Redesigning a minibinder for a ferredoxin domain protein

The target is a (2Fe-2S) ferredoxin domain-containing protein from a Planctomycetota bacterium.

Target sequence: MTKLVYVCDGGDCAEKGSVELFETLRAKLAEIDPKEQRLRLRKYPCFGGCEHGINITVWPDRVFYSKITANDLDDVVDNIERDAPRIERLCGHVKPDVEEILWQMLDSPY

Starting binder sequence: SSFSKEAIEEVKELLAREKKRYDRKVEKLLKENKDGDPAEEIEKIRMEYHKNLAKIFQKFLKENQ

Structure prediction before any mutation:
Amino acid sequence: MTKLVYVCDGGDCAEKGSVELFETLRAKLAEIDPKEQRLRLRKYPCFGGCEHGINITVWPDRVFYSKITANDLDDVVDNIERDAPRIERLCGHVKPDVEEILWQMLDSPY
Amino acid sequence: SSFSKEAIEEVKELLAREKKRYDRKVEKLLKENKDGDPAEEIEKIRMEYHKNLAKIFQKFLKENQ
């Protein structure tokens, strides 16, 4: 099953760190999936709720991480690649009804 | 929830309309490129679609905070 991994990349809310974070994540994913057969990394314009820092989401797993920093990325990759448990301290910062709306925006394989 | 039921339903409908528009564009592109590789054209359409979704969602958040 191909997973869609999104990084919020845009707007004034979180962009100061998201470019470097995206590139770091891209490099880590390329080590484990160099042909992008299992994992597709995408940028997504700012969700408008960036008050919780940089967001990373995983579809179809429906994992919504907030407050991401570069120090979190190895754990995030373990969760994505090996089905390790979610990093709970990064979850739950976005309200459930907001999160449900966001999944309507992130579920297209194309 | 922190949002009214009516506001949530309204934004979901706007997002669904954009998704239908996007799906139709992709279907048309695939039909027109049955023998080709439309990956670059799909990426352009997807980026525009996500940009439009983000605008809708950002407006929803601003209007309902």

Every structure and outcome here is a computer prediction, and none has been tested in the lab.

Design 1. Swapping Val11→Leu + Leu30→Phe in the binder is computed to be unfavorable. Position 11 rests against the target's Ile101 either way, while position 30 gives up its faint touch on target Tyr110. Elsewhere, binder Ser2 loses a hydrogen bond to target Lys95. The larger side chains find no new partners, and the starting sequence remains the incumbent, the best design so far.

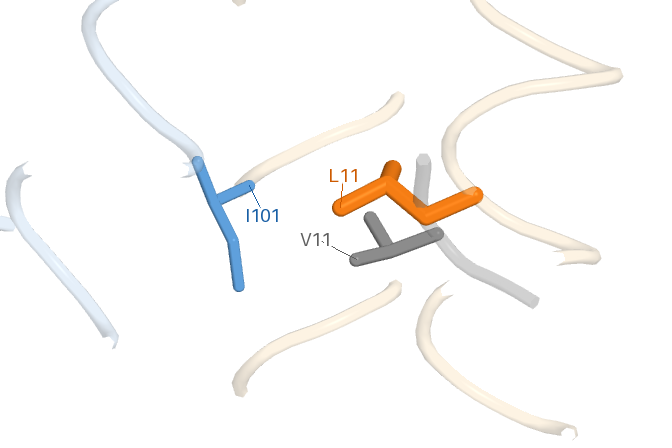
Binder Val11→Leu beside target Ile101, with the old side chain in gray, the new one in orange and the target in blue. Dashes in these pictures mark polar contacts in a single prediction; a bond that most other predictions lack is treated as absent in the text.

Design 2. With Ile8→His + Lys12→Leu + Leu61→Arg, the computed result is unfavorable. The original side chains meet the target's Asp97, Gln104 and Gly48, respectively, but the variant cannot be placed reliably on the target. Trading two greasy contact residues for polar ones may be the cost, though there are no trustworthy new contacts to check.

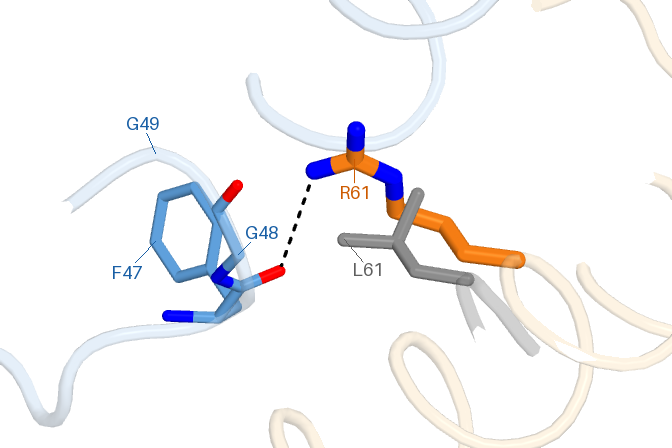
Binder Leu61→Arg near target Phe47, Gly48 and Gly49.

Design 3. Phe60→Leu + Leu61→Phe is computed to be unfavorable. In the incumbent, Phe60 lies against target Ile101 and Leu61 against target Gly48. Reversing the pair leaves the binding position uncertain. Since the composition is unchanged, the placement of the ring seems to matter more than overall greasiness.

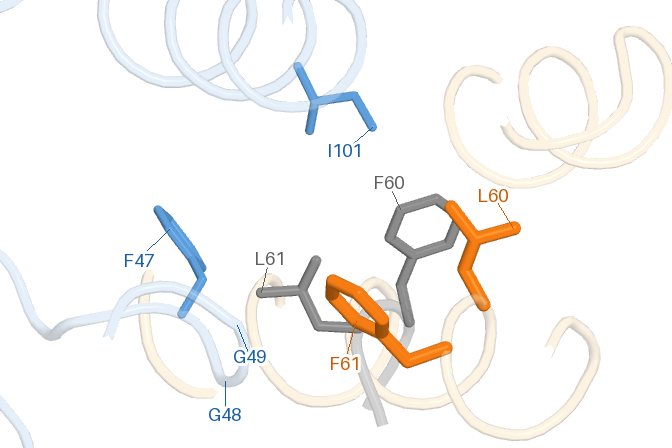
Binder Phe60→Leu + Leu61→Phe with target Phe47, Gly48, Gly49 and Ile101.

Design 4. Lys12→Tyr + Asp23→Met + Arg46→Met is computed to be favorable and becomes the incumbent. Binder Tyr12 keeps the lysine's contact with target Gln104 and also reaches Ile101. Binder Arg46 sits close to the target's Arg42, positive against positive, and methionine keeps that packing without the charge, although it gives up a hydrogen bond to target Tyr110. Position 23 has no stable contact before or after. Broader packing and less repulsion are both plausible reasons, and this design cannot separate them.

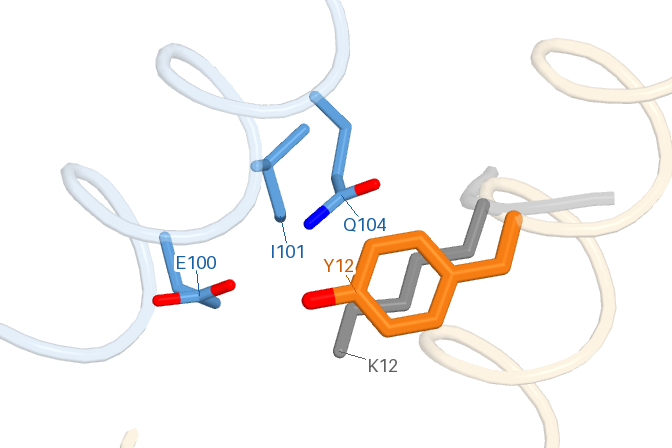
Binder Lys12→Tyr alongside target Glu100, Ile101 and Gln104.

Design 5. The pair Leu15→Ala + Val26→Ser comes out strongly unfavorable in the computation. Binder Ala15 still touches target Met105, but has much less surface to offer than leucine. Ser26 loses valine's contact with target Tyr110, and hydrogen bonds from binder Lys19, Tyr22 and His50 to the target's tail disappear. Thinning the nonpolar face of the binder's first helix probably loosens this whole stretch.

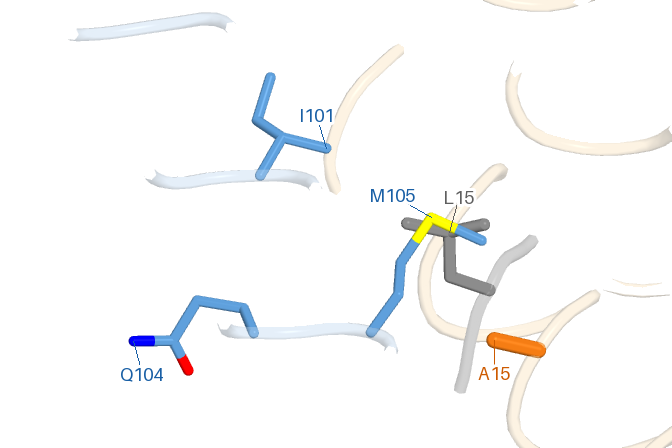
Binder Leu15→Ala with target Ile101, Gln104 and Met105.

Design 6. For Phe3→Tyr + Leu53→Tyr, the prediction is unfavorable. Binder Tyr53 keeps leucine's contact with target Met105 and adds hydrogen bonds to the backbone of target Ile101 and Met105. However, binder position 3 loses target Val98, and binder Leu15 loses Met105. The new bonds apparently do not make up for the lost nonpolar packing.

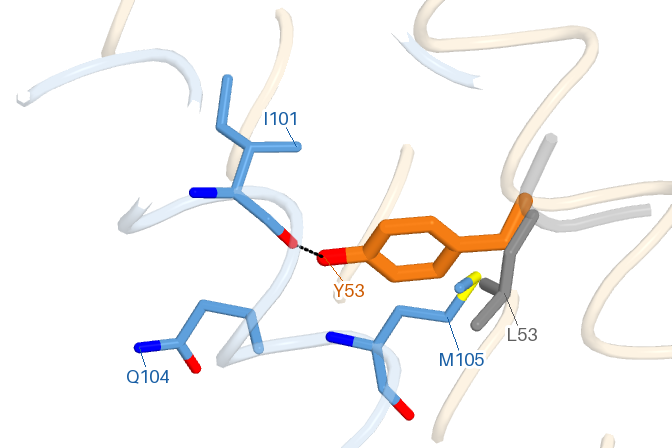
Binder Leu53→Tyr next to target Ile101, Gln104 and Met105.

Design 7. Ser1→Lys + Phe57→Ile is computed to be highly unfavorable, and no dependable complex emerges. Binder Ser1 only grazes target Asp97, whereas Phe57, on the second helix, sits among the target's Phe47, Val98, Ile101, Leu102 and Met105. Losing the ring is the likelier cause, since a smaller, branched isoleucine would struggle to span that hydrophobic patch.

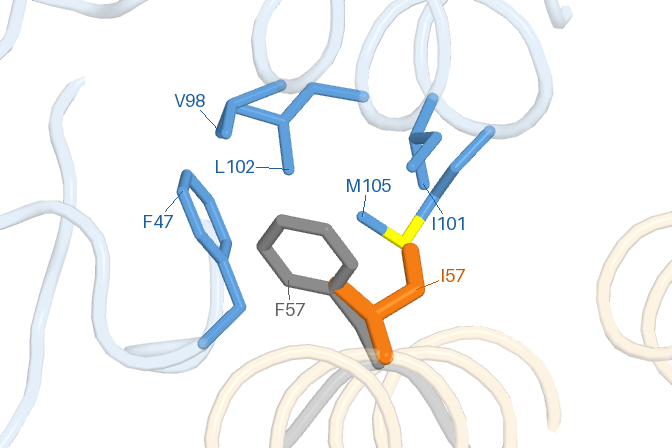
Binder Phe57→Ile among target Phe47, Val98, Ile101, Leu102 and Met105.

Design 8. The computed effect of Val11→Arg + Tyr22→Trp + Tyr49→Phe is strongly unfavorable. In the incumbent, Tyr22 leans on target Pro109 and hydrogen bonds to its backbone, while Val11 and Tyr49 just brush target Ile101 and Ser108. The variant has no reliable placement, so the lost hydroxyls, the larger ring and the new charge are all suspects.

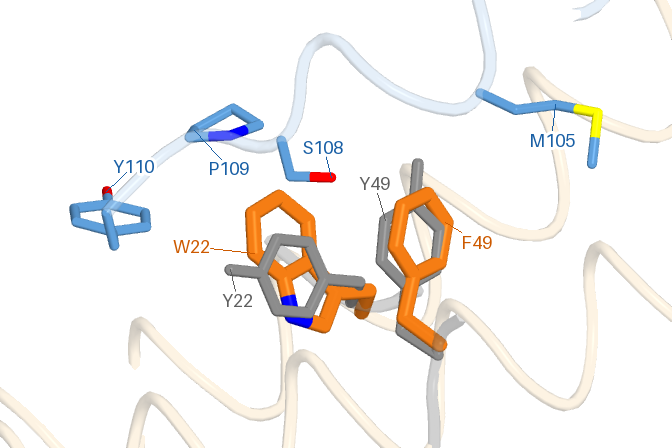
Binder Tyr22→Trp + Tyr49→Phe, overlaid on the incumbent's pose, with target Met105, Ser108, Pro109 and Tyr110.

Design 9. Glu27→Arg + Gln58→Val + Phe60→Leu is computed to be unfavorable by a wide margin. Binder Val58 still meets target Phe47 but cannot make glutamine's hydrogen bond to the backbone of target Cys46. Leu60 hardly reaches target Ile101, which the phenylalanine covers, and position 27 loses a marginal touch on target Tyr110. Binder Lys19 also loses its salt bridge to target Asp107, so several losses may add up.

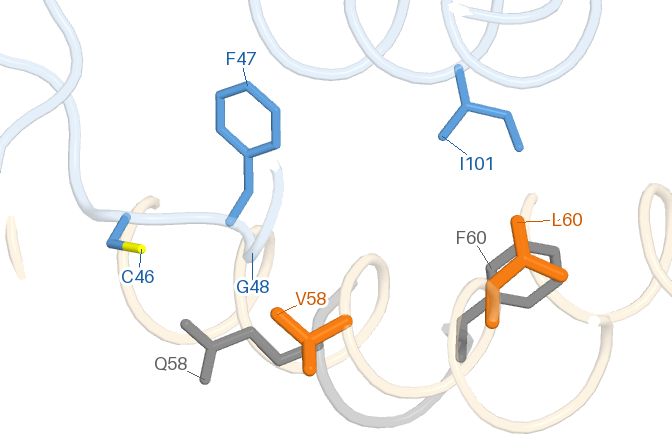
Binder Gln58→Val + Phe60→Leu with target Cys46, Phe47, Gly48 and Ile101.

Design 10. Ala54→Leu + Gln58→Ile + Leu61→Ile is computed to be about neutral, so the incumbent stays. Binder Leu54 spreads over target Pro45, Cys46 and Phe47, where alanine meets only Phe47. Ile58 loses its hold on that same loop, and position 61 remains peripheral. The gain and the loss may simply cancel.

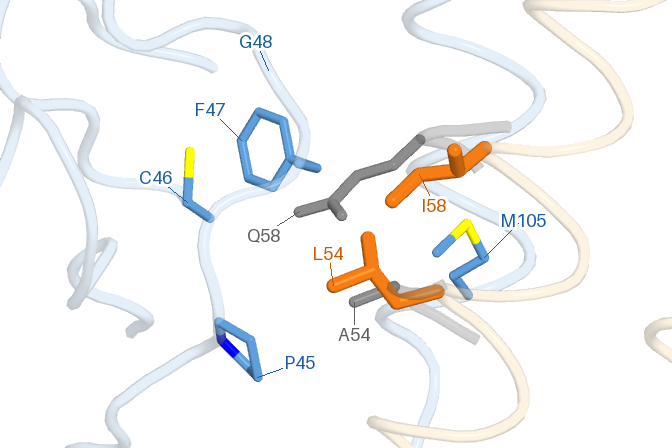
Binder Ala54→Leu + Gln58→Ile beside target Pro45, Cys46, Phe47 and Gly48.

Design 11. Together, Ser1→Ala + Leu15→Thr + His50→Phe are computed to be very unfavorable. Binder Thr15 exchanges packing against target Met105 for a hydrogen bond to target Gln104. Phe50 touches target Tyr6 and Pro45 but lacks histidine's hydrogen bond to target Ser108. A new backbone bond from binder Ala1 to target Lys95 does not rescue the design. As in design 5, shrinking position 15 accompanies a large loss, which suggests that it needs nonpolar bulk.

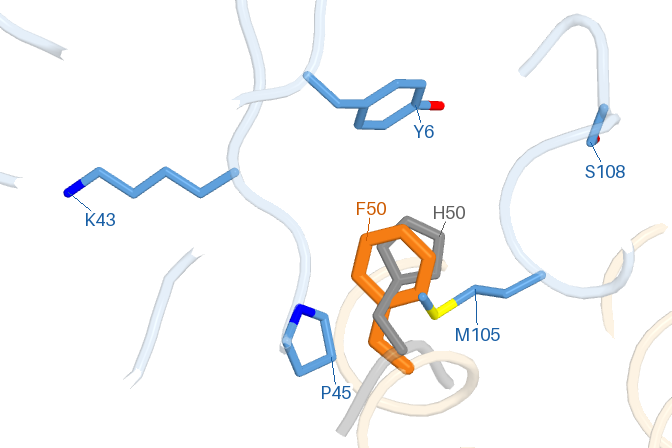
Binder His50→Phe with target Tyr6, Lys43, Pro45, Met105 and Ser108.

Design 12. Val26→Ala + Lys51→Arg + Gln58→Val makes little computed difference and is not kept. Binder Ala26 still meets target Tyr110, and position 51 only skims target Pro45 either way. Val58 replaces the hydrogen bond to target Cys46 with simple packing. Valine is tolerated in this company, which points toward the other swaps as the trouble in design 9.

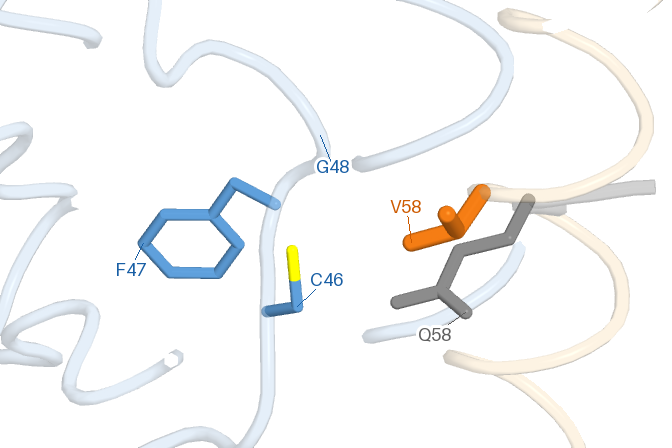
Binder Gln58→Val near target Cys46, Phe47 and Gly48.

Design 13. The prediction for Lys19→Glu + Phe60→Asn is unfavorable. Binder Lys19 forms a salt bridge with target Asp107, bonds to its backbone and touches target Pro109. Glutamate does none of this and may be repelled by the aspartate. The small, polar Asn60 also abandons target Ile101, so either swap could be responsible.

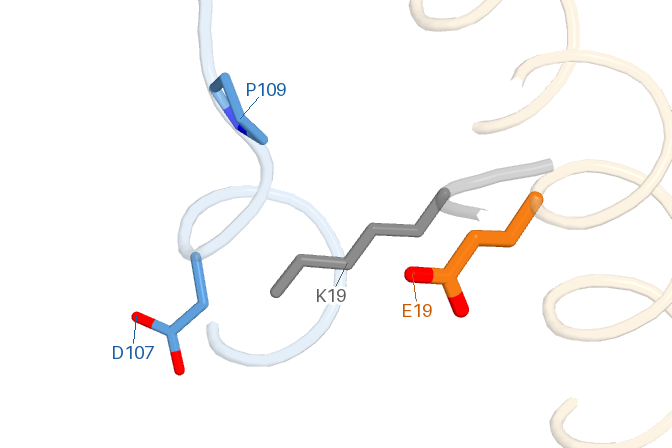
Binder Lys19→Glu with target Asp107 and Pro109.

Design 14. Leu15→Phe + Leu53→Tyr is computed to be unfavorable. Both positions keep touching target Met105, and Phe15 adds target Ile101. Farther along, binder Lys19, Tyr22 and Val26 lose contacts with the target's Pro109 and Tyr110. Two new rings around one methionine may crowd the interface, and Tyr53 is also present in the unfavorable design 6.

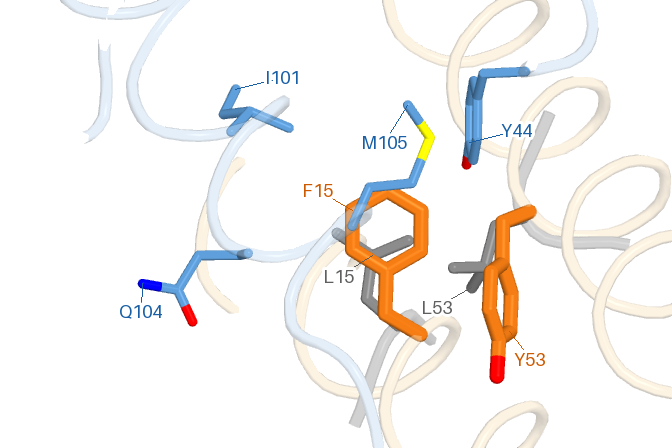
Binder Leu15→Phe + Leu53→Tyr with target Tyr44, Ile101, Gln104 and Met105.

Design 15. With Ser2→Ala + Leu53→Ala, the computed result is favorable, and both swaps join the incumbent. Binder Ala2 loses serine's hydrogen bond to target Lys95 but keeps a backbone bond to target Asp97. Ala53 still touches target Met105, while binder Phe3 and Val11 gain packing against target Ile101. A smaller residue at 53 may let the helices settle more snugly, though its effect is not isolated. The gain comes despite binder Lys19 losing its salt bridge.

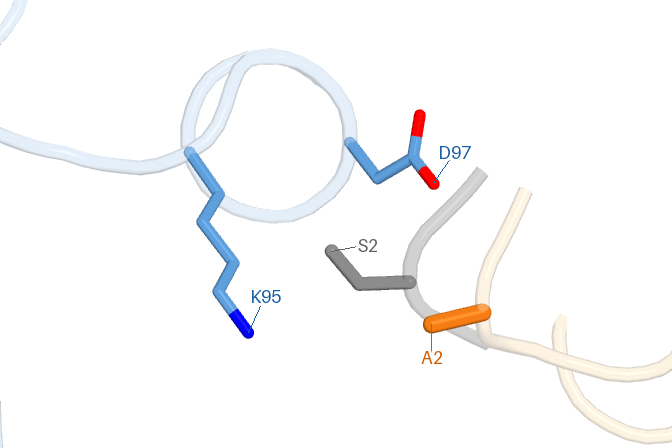
Binder Ser2→Ala beside target Lys95 and Asp97.

Design 16. Tyr12→Arg + Gln58→Trp is computed to be sharply unfavorable. Binder Arg12 hydrogen bonds to target Gln104 but loses tyrosine's contact with target Ile101, as does binder Phe3. Trp58 lies over target Phe47 and Gly48 without glutamine's bond to Cys46. Uncovering the isoleucine or pressing a bulky ring against the loop could explain the drop.

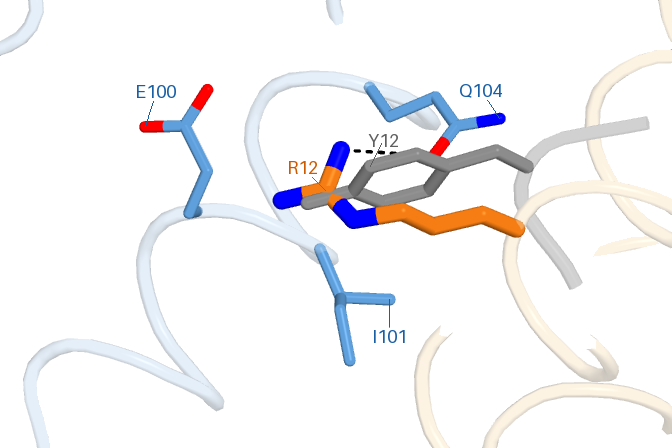
Binder Tyr12→Arg alongside target Glu100, Ile101 and Gln104.

Design 17. Leu15→Phe + Ala54→Ser is computed to be favorable and is carried forward. Binder Phe15 covers target Ile101 and Gln104 as well as leucine's partner, Met105. Ser54 stays on target Pro45, leaves Phe47 and hydrogen bonds to the backbone of Cys46, while binder Gln58 loses its own bond there. Unlike in design 14, Phe15 is now paired with alanine at 53, which may give it room, although the serine could also account for the gain.

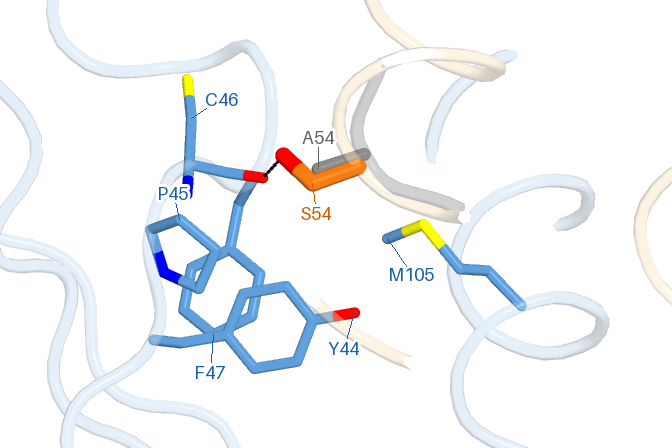
Binder Ala54→Ser with target Tyr44, Pro45, Cys46 and Phe47.

Design 18. For Ser1→Gly + Phe60→Tyr, the computed outcome is unfavorable. Position 1 still grazes target Asp97 and position 60 still rests on target Ile101, so the direct contacts do not explain the result. Elsewhere, binder Phe3 slips off that isoleucine and binder His50 loses a hydrogen bond to target Tyr6.

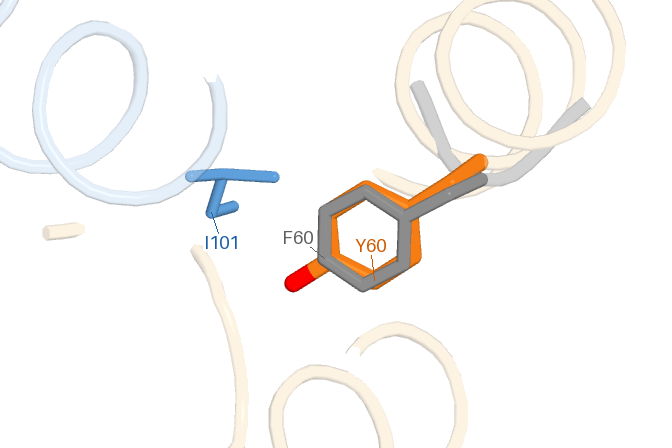
Binder Phe60→Tyr next to target Ile101.

The overall best is design 17, which is computed to be far more favorable than the start and has a confidently predicted interface. It carries Ser2→Ala + Lys12→Tyr + Leu15→Phe + Asp23→Met + Arg46→Met + Leu53→Ala + Ala54→Ser.

Final binder sequence: SAFSKEAIEEVYELFAREKKRYMRKVEKLLKENKDGDPAEEIEKIMMEYHKNASKIFQKFLKENQ

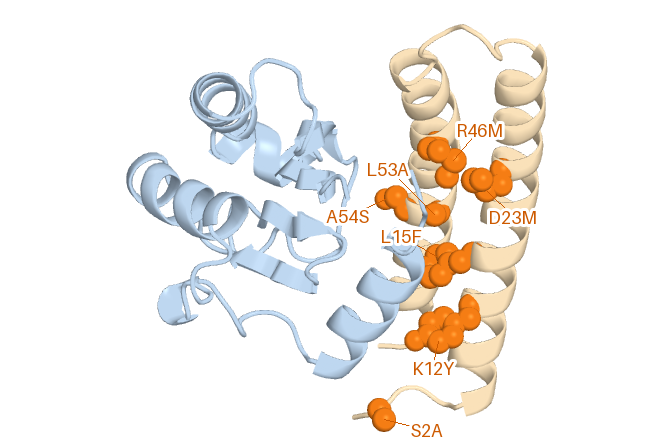
The whole final complex, with the target in pale blue, the binder in pale orange and the side chains that differ from the start as orange spheres.

Above all, the predictions favor a binder that covers the target's helix around Ile101 and Met105 with aromatic side chains. Binder Phe57 bridges that helix and the target's Phe47, supported by binder Phe3, Tyr12, Phe15 and Phe60. Among these rings, a small residue appears to suit position 53. Because the swaps come in groups, preferences at single positions remain inferences.

Around this core, the favored design uses polar side chains to reach the target's backbone: binder Lys19 to Gln104 and Asp107, binder Tyr49 to Met105, and binder Ser54 to Cys46. Binder His50 hydrogen bonds to target Tyr6 and Tyr44. The binder's nonpolar Met23, Val26, Ile42 and Met46 gather around target Tyr110, while its Glu43 pairs with target Arg42, where an opposite charge or a neutral neighbor seems preferable to another arginine.

The predictions argue against shrinking binder position 15, putting tyrosine at 53, or replacing the phenylalanines at 57 and 60. They also discourage trading hydrophobic packing on the target's helix for extra hydrogen bonds, a trade that repeatedly accompanies weaker predicted binding.